The starting design was a 94-residue minibinder set against a thioredoxin family protein from Saccharibacillus. Every structure and binding outcome here was computed, and none was measured.

Target: MRPPQHVRNSVRGQAGTCHLASRFHAGRRPQTRRGGAIAVVRESTERELLGWIEAGERRIIVFGHTPFCGTCRVARRMLEVVEQMNPEIDIYALDLNFAPEFIQKYRVRSTPSLSVFEPGTRGEPRTAYAMQSVPYLLDFIG

Starting binder: MDIERVKEIVDERSEIYKEGARILVEKAKGRFSDDEVRDLLLDNMPIVLENFRDLVAPYIKSAEDIREVEGYREELRERMEEELERKLREYRAQ

Backbone model:
Amino acid sequence: MRPPQHVRNSVRGQAGTCHLASRFHAGRRPQTRRGGAIAVVRESTERELLGWIEAGERRIIVFGHTPFCGTCRVARRMLEVVEQMNPEIDIYALDLNFAPEFIQKYRVRSTPSLSVFEPGTRGEPRTAYAMQSVPYLLDFIG
Amino acid sequence: MDIERVKEIVDERSEIYKEGARILVEKAKGRFSDDEVRDLLLDNMPIVLENFRDLVAPYIKSAEDIREVEGYREELRERMEEELERKLREYRAQ
């Protein structure tokens, strides 16, 4: 288990200080698509994600990040492991600098963030800001 | 205070801002006004500065260390401001 630095920082520290839509804003494995070679934790657009969430036909999992966020690289690496080990889990990355509607609508308060939208629910994600470990993230995703 | 390590942290944080700015400008190209890009670049400086503060906190043992760290924070801020101006010039030239 990694030390709980991310938990402390995500509440107030690095993640917590990446507040608001406008202030953060807070060798790798091969990028291949399944059924066409898709990269893990695929970068997506706000418009794509809002459309899929509104459709409500499947689970949508969103990793909110910004390239200015010092802890987002570690969080992304953990989520890449989650997705690689669990083929049924699809995680979409969203650069919060270009996602003002997503931030406002779902009240994203800091980066990194992980928002889980269940099918059939509208606008009510579960959001975590503590990227403690791969096991923690798996449990959070459910 | 381990000044060499603090200087390394300044350099590392400066590189994070530089790379973040490069990515932001590329994504904004043809979609955002000059003023919107400037605001985004400015709004992300506190993120980097707070990460710097968290990373150097273990090295602060005295009031003298606080003063020195404040000097390094200002150096980092100046480097980010220089990078912001550079990226805005590049963005406007497109």

Two binder helices gathered around the target's loop residue Phe68, touching it with Ile16, Tyr17 and Leu24 from the first and Asn44 and Val48 from the second. Binder Ile23 and Ile47 met its neighbours, Pro67 and Cys69. Nearby, target Phe98 lay against binder Leu24, Lys27, Ala28 and Phe32. Lys27 also formed salt bridges with target Glu43 and Asp95, while Asn44 hydrogen-bonded to target Asn97.

## Round 1

Tyrosine 17 to asparagine with leucine 24 to isoleucine, modelled against the target, gave a large loss in affinity. Both original residues had touched target Phe68, and the variant found no reliable pose. Losing the aromatic ring or moving the leucine's branch could each have spoiled the fit.

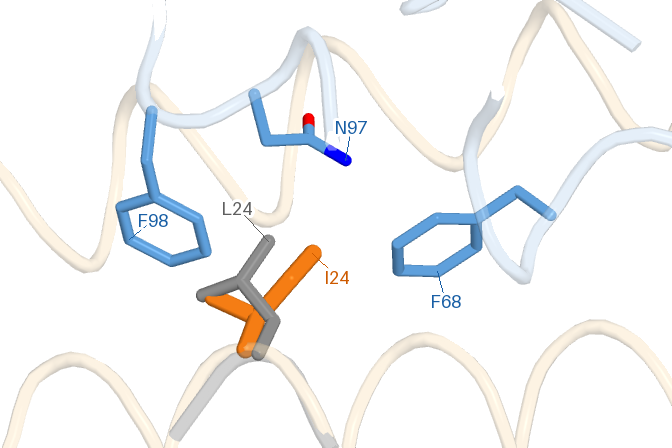
Leucine 24 to isoleucine near target Phe68, Asn97 and Phe98, with the old side chain gray, the new orange and the target blue. In every panel, a dashed line is a polar contact in that particular model; only those that persist from model to model count as bonds in the text.

## Round 2

With asparagine 44 to glutamine and valine 48 to leucine, the predicted interaction lost much of its strength. No convincing complex emerged. Each substitution added a carbon beside target Phe68, perhaps crowding it.

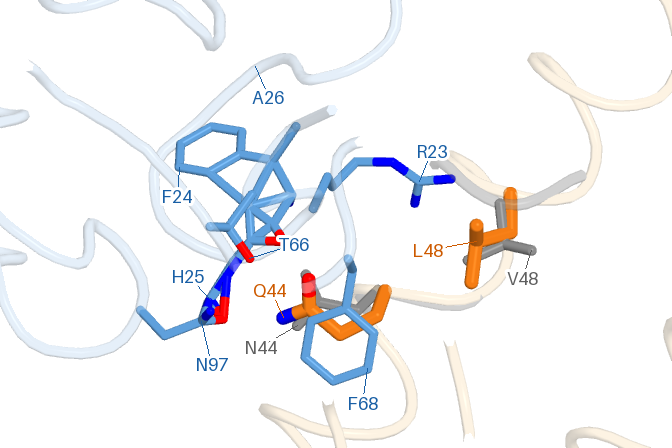
Asparagine 44 to glutamine and valine 48 to leucine, with target Thr66, Phe68 and Asn97.

## Round 3

Introduced into the second helix, glutamate 50 to histidine left predicted affinity about the same. Neither side chain held a steady target contact. The pose shifted, bringing binder Ala21 and Ile47 against target Phe68, but the starting design remained the incumbent, our best so far.

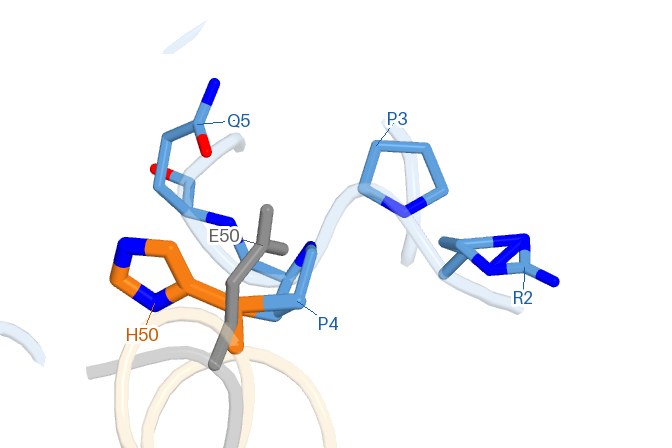
Glutamate 50 to histidine, with target Arg2, Pro3, Pro4 and Gln5.

## Round 4

Isoleucine 16 to leucine with phenylalanine 32 to leucine rendered the binder far less potent in the prediction. The originals had touched target Phe68 and Phe98, respectively. Both positions stayed hydrophobic, yet the variant could not be placed confidently, suggesting that shape mattered too.

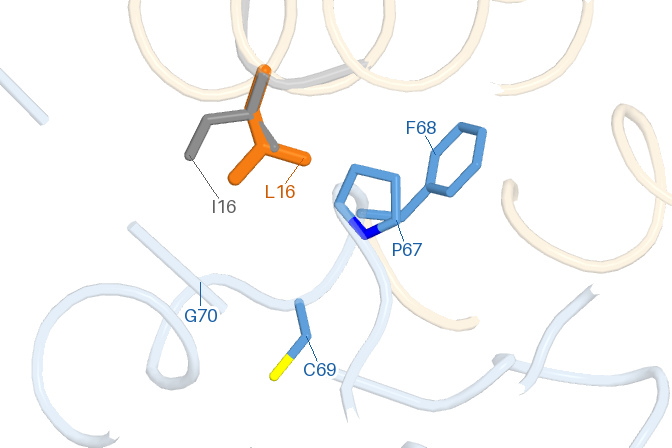
Isoleucine 16 to leucine beside target Pro67, Phe68 and Cys69.

## Round 5

So here was the deal with leucine 24 to methionine plus isoleucine 47 to threonine: predicted binding was far worse. No dependable pose remained. Methionine added flexibility between target Phe68 and Phe98, and threonine made the partner of target Cys69 smaller and more polar. Either might have been responsible.

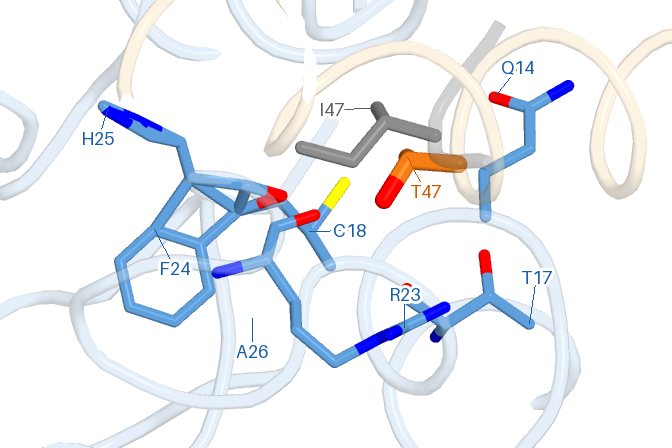
Isoleucine 47 to threonine, with target Cys18, Arg23 and Phe24.

## Round 6

Asparagine 44 to leucine brought a large loss in computed affinity. The binder adopted a different pose, with Leu44 against target Val134 instead of Phe68 and Asn97. Leucine is similar in size but its side chain cannot hydrogen-bond, so the amide probably helped locate the binder.

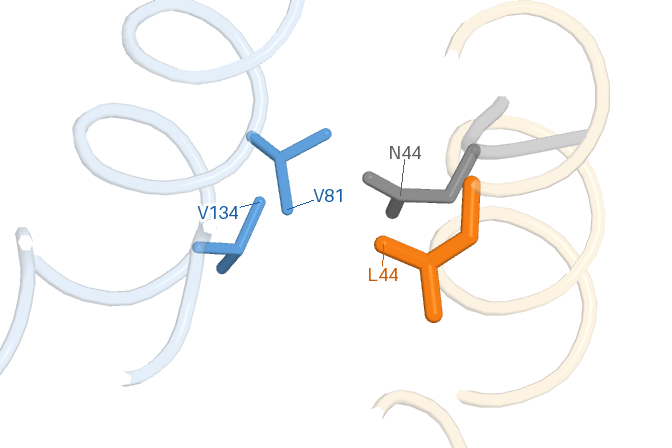
Asparagine 44 to leucine, with target Val81 and Val134.

## Round 7

With leucine 24 to methionine and lysine 27 to arginine, the modelled interaction lost strength against the incumbent. Met24 kept target Phe68 but traded Phe98 for Asn97. Arg27 retained Phe98 and the Asp95 salt bridge but lost Glu43. The pose shifted and binder Val48 left Phe68, so preserving the charge had not preserved the fit.

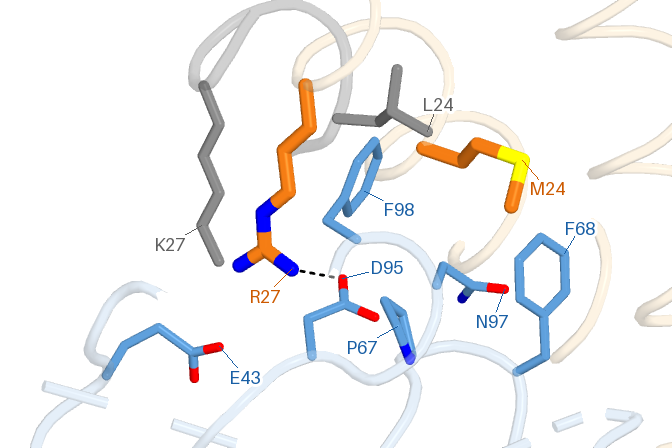
Leucine 24 to methionine and lysine 27 to arginine, with target Glu43, Phe68, Asp95 and Phe98.

## Round 8

Introduced together, phenylalanine 32 to histidine and asparagine 44 to glutamine severely compromised predicted affinity. The pair put a more polar ring where target Phe98 had rested and lengthened the amide that had met target Asn97. Without a trustworthy pose, their effects could not be separated.

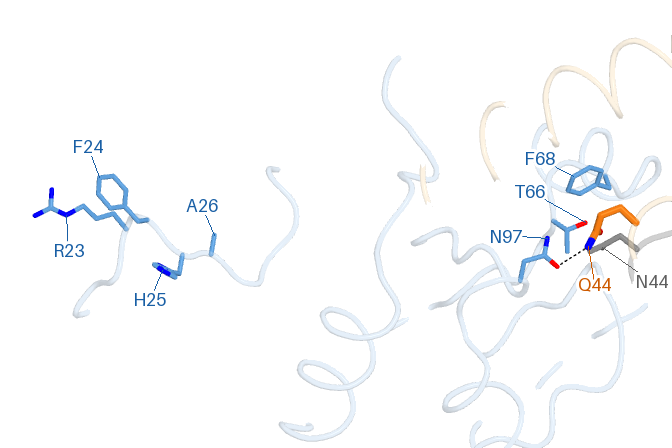
Asparagine 44 to glutamine, with target Thr66, Phe68 and Asn97.

## Round 9

Proline 46 to alanine made the modelled binder far less potent. Proline had made no steady target contact, and alanine only grazed target Arg77 in a different pose. Contacts did not explain the loss; proline may have shaped the second helix.

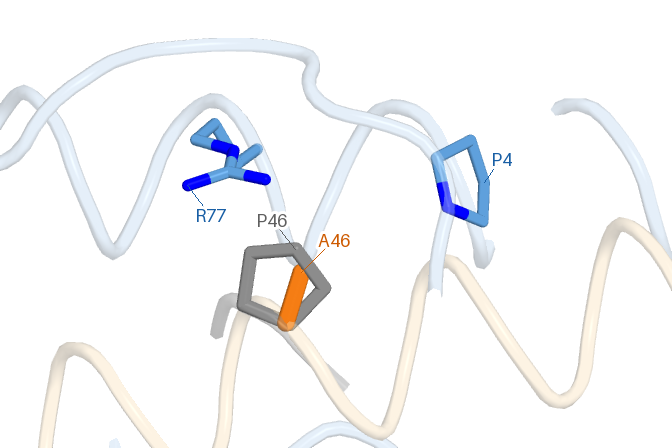
Proline 46 to alanine, with target Pro4 and Arg77.

## Round 10

As for phenylalanine 32 to lysine, it was predicted to bind better and became the incumbent. This loop position still touched target Phe98, since lysine's hydrocarbon stem can lie against a ring. The pose shifted, adding binder Ala21 against target Phe68 and binder Leu40 against target Asn97, and that reseating may have supplied the gain.

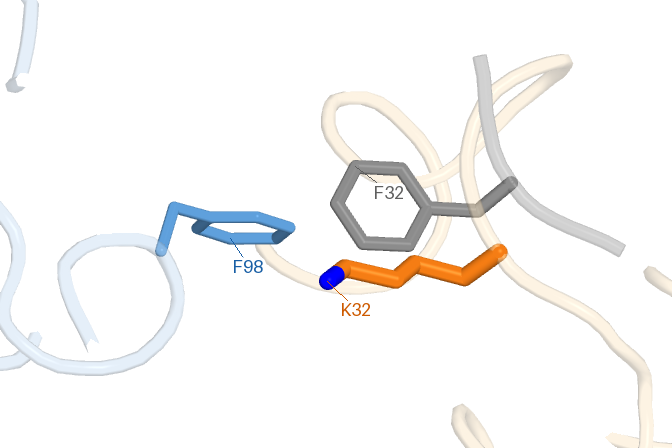
Phenylalanine 32 to lysine beside target Phe98.

## Round 11

Glutamate 50 to phenylalanine with asparagine 51 to glutamate produced a gain in predicted affinity, and both joined Lys32 in the incumbent. Neither position had steadily touched the target, and Phe50 still did not. Glu51, however, reached target Cys69 and Gly70, hydrogen-bonding to the backbones of Gly70 and Thr71 and to the Thr71 side chain. A carboxylate suits the exposed backbone amides at a helix's start, making Glu51 the likelier contributor, though it was never tested alone.

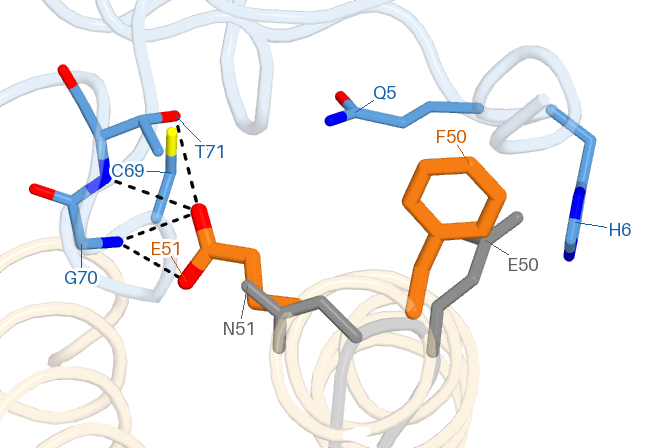
Glutamate 50 to phenylalanine and asparagine 51 to glutamate, with target Cys69, Gly70 and Thr71.

## Round 12

With leucine 24 to methionine and lysine 27 to isoleucine, the computed interaction fell far below the incumbent's. Met24 kept the contacts leucine now made, with target Phe68 and Asn97. Ile27 still touched target Phe98 but could not form the Asp95 salt bridge, a plausible cost. Binder Ala21 also left Phe68 as the pose shifted.

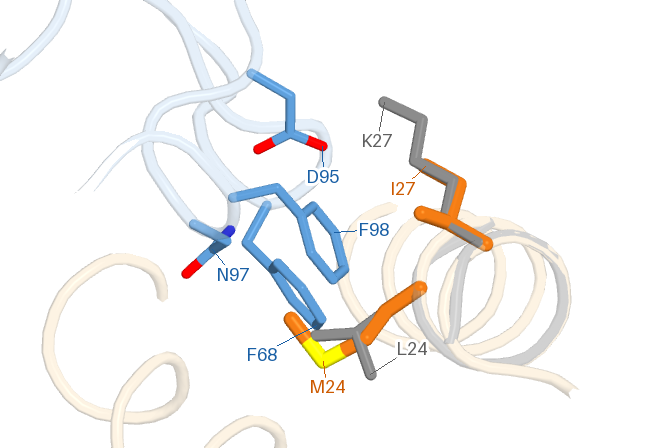
Leucine 24 to methionine and lysine 27 to isoleucine, with target Phe68, Asp95, Asn97 and Phe98.

## Round 13

Introducing aspartate 43 to methionine roughly conserved predicted affinity, and the incumbent stayed. Aspartate had only brushed target His6, and methionine found no steady partner in the shifted pose, so little seemed to depend on this side chain.

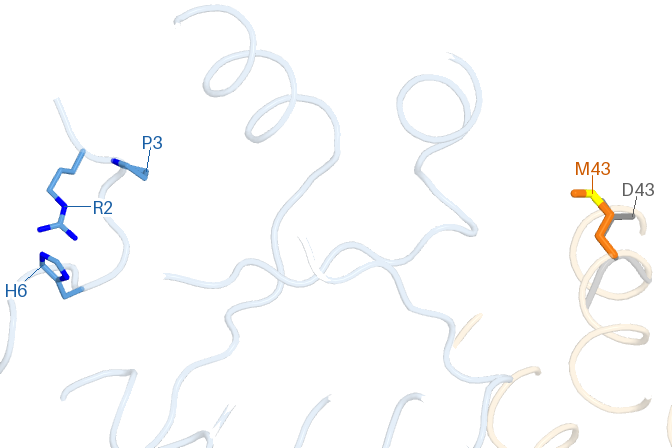
Aspartate 43 to methionine, with target Arg2, Pro3 and His6.

## Round 14

Isoleucine 16 to methionine with asparagine 44 to glutamine left the binder far less potent in the model. Met16 kept target Phe68 and added Arg73. Gln44 kept Phe68 and Asn97 but lost the incumbent's hydrogen bond to target Thr66. Binder Leu24 swapped Asn97 for Phe98, while Ala21 left Phe68 and Ile47 left Cys69. The longer side chains may have disturbed the surrounding fit.

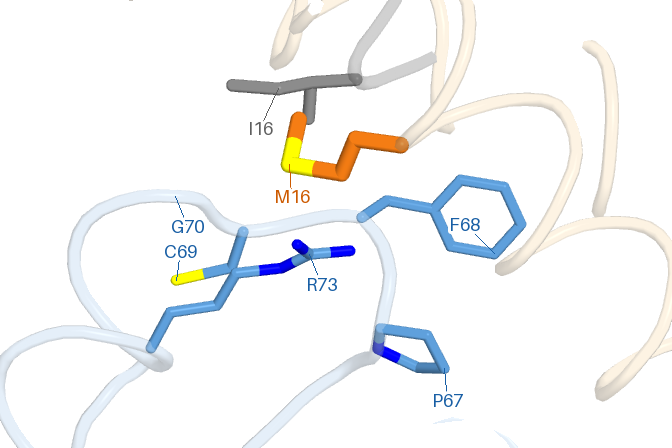
Isoleucine 16 to methionine, with target Phe68 and Arg73.

## Round 15

Here was how leucine 40 to proline fared: it was expected to bind worse. Leucine had rested against target Asn97, which proline scarcely reached, and a new contact between binder Leu24 and target Phe98 did not compensate. Proline may also have strained the second helix.

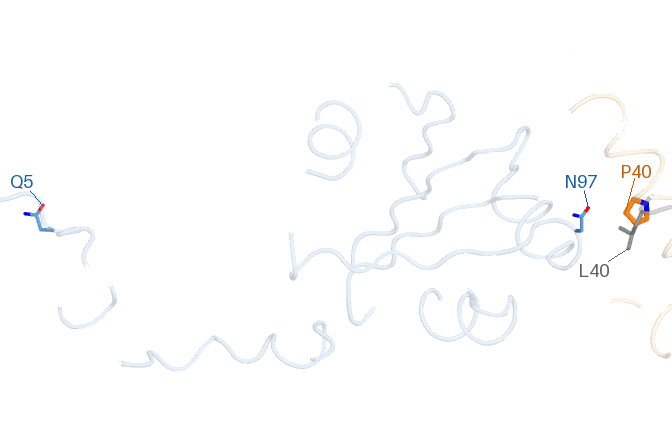
Leucine 40 to proline, with target Gln5 and Asn97.

## Round 16

Glycine 20 to methionine, modelled against the target, caused a large loss in affinity. Glycine had sat just within reach of target Pro67 and Phe68, and methionine yielded no credible pose. That spot on the first helix probably had no room for a long side chain.

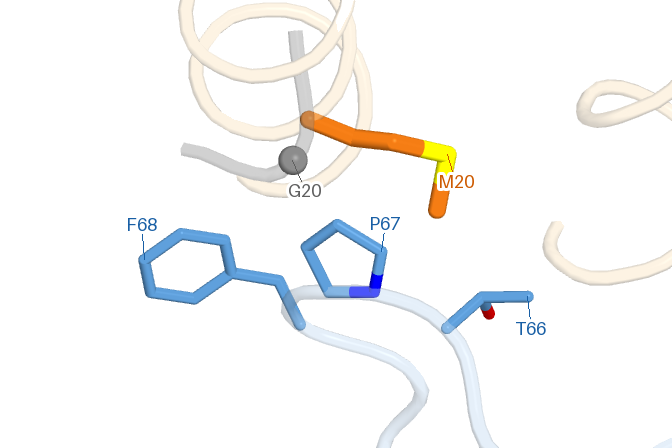
Glycine 20 to methionine beside target Thr66, Pro67 and Phe68.

## Round 17

With leucine 24 to aspartate and lysine 27 to arginine, the predicted interaction weakened greatly. No reliable pose was found. Arginine could still offer target Asp95 a positive charge, so suspicion fell more on aspartate, which put a charge where leucine had covered target Phe68.

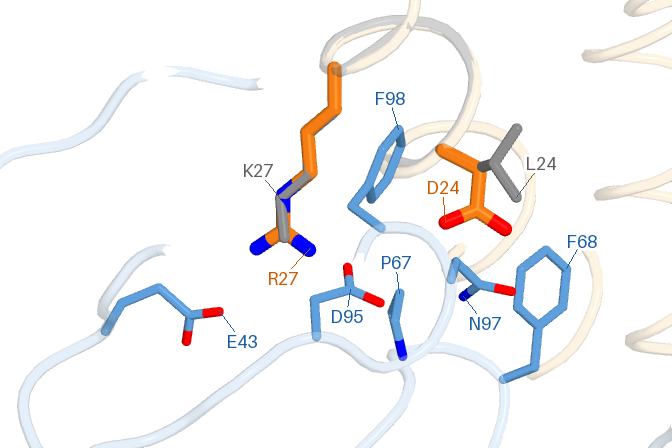
Leucine 24 to aspartate and lysine 27 to arginine, with target Phe68, Asp95 and Phe98.

## Round 18

Introduced alone, lysine 27 to leucine compromised predicted affinity. In a shifted pose, leucine kept the contact with target Phe98 but lost the Asp95 salt bridge. This suggested that lysine's charged tip mattered alongside its stem.

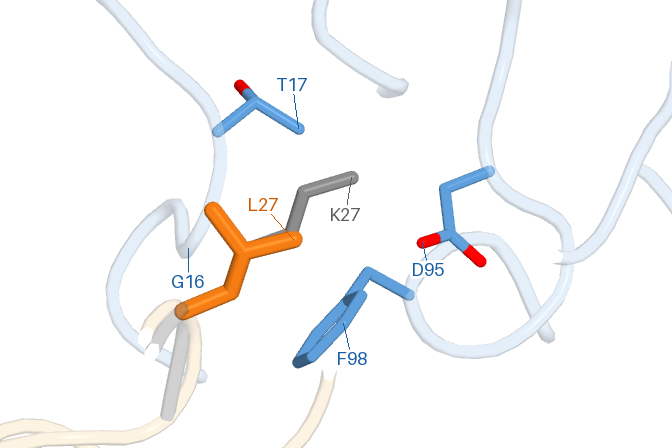
Lysine 27 to leucine, with target Asp95 and Phe98.

## The resulting design

The best design came from round 11 and carried phenylalanine 32 to lysine, glutamate 50 to phenylalanine and asparagine 51 to glutamate. It was predicted to bind far better than the start, with a confidently modelled interface.

Final binder: MDIERVKEIVDERSEIYKEGARILVEKAKGRKSDDEVRDLLLDNMPIVLFEFRDLVAPYIKSAEDIREVEGYREELRERMEEELERKLREYRAQ

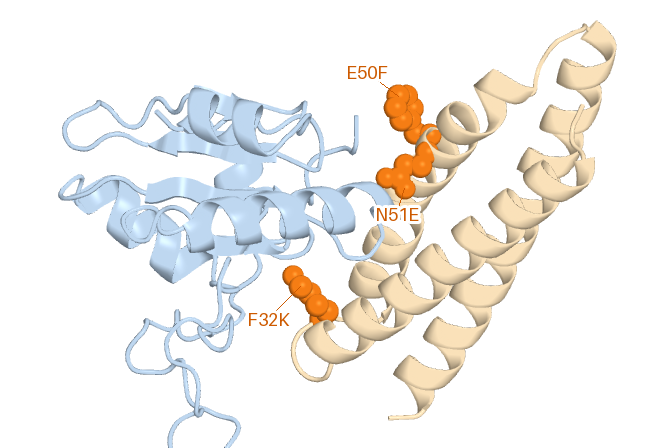
The whole final complex, with the target pale blue, the binder pale orange and the substituted side chains as orange spheres.

So what did this target want? The predictions favored a close hydrophobic surround for its Phe68, built from binder Ile16, Tyr17, Ala21, Leu24 and Leu41, with Ile23 and Ile47 covering target Pro67 and Cys69. Around target Phe98 they favored binder Ala28 and lysines at 27 and 32, with Lys27 also pairing with target Asp95. They favored binder Leu40 against target Asn97, a short amide at 44 bonding to Thr66 and Asn97, and probably a carboxylate at 51 for Gly70 and Thr71.

Binder positions 43 and 50 tolerated the changes tried. The predictions argued against bulk at 20, proline at 40, hydrophobic replacements at 27 or 44, and removing Pro46. Even conservative substitutions around target Phe68 fared poorly, although they came in pairs, which left individual blame uncertain.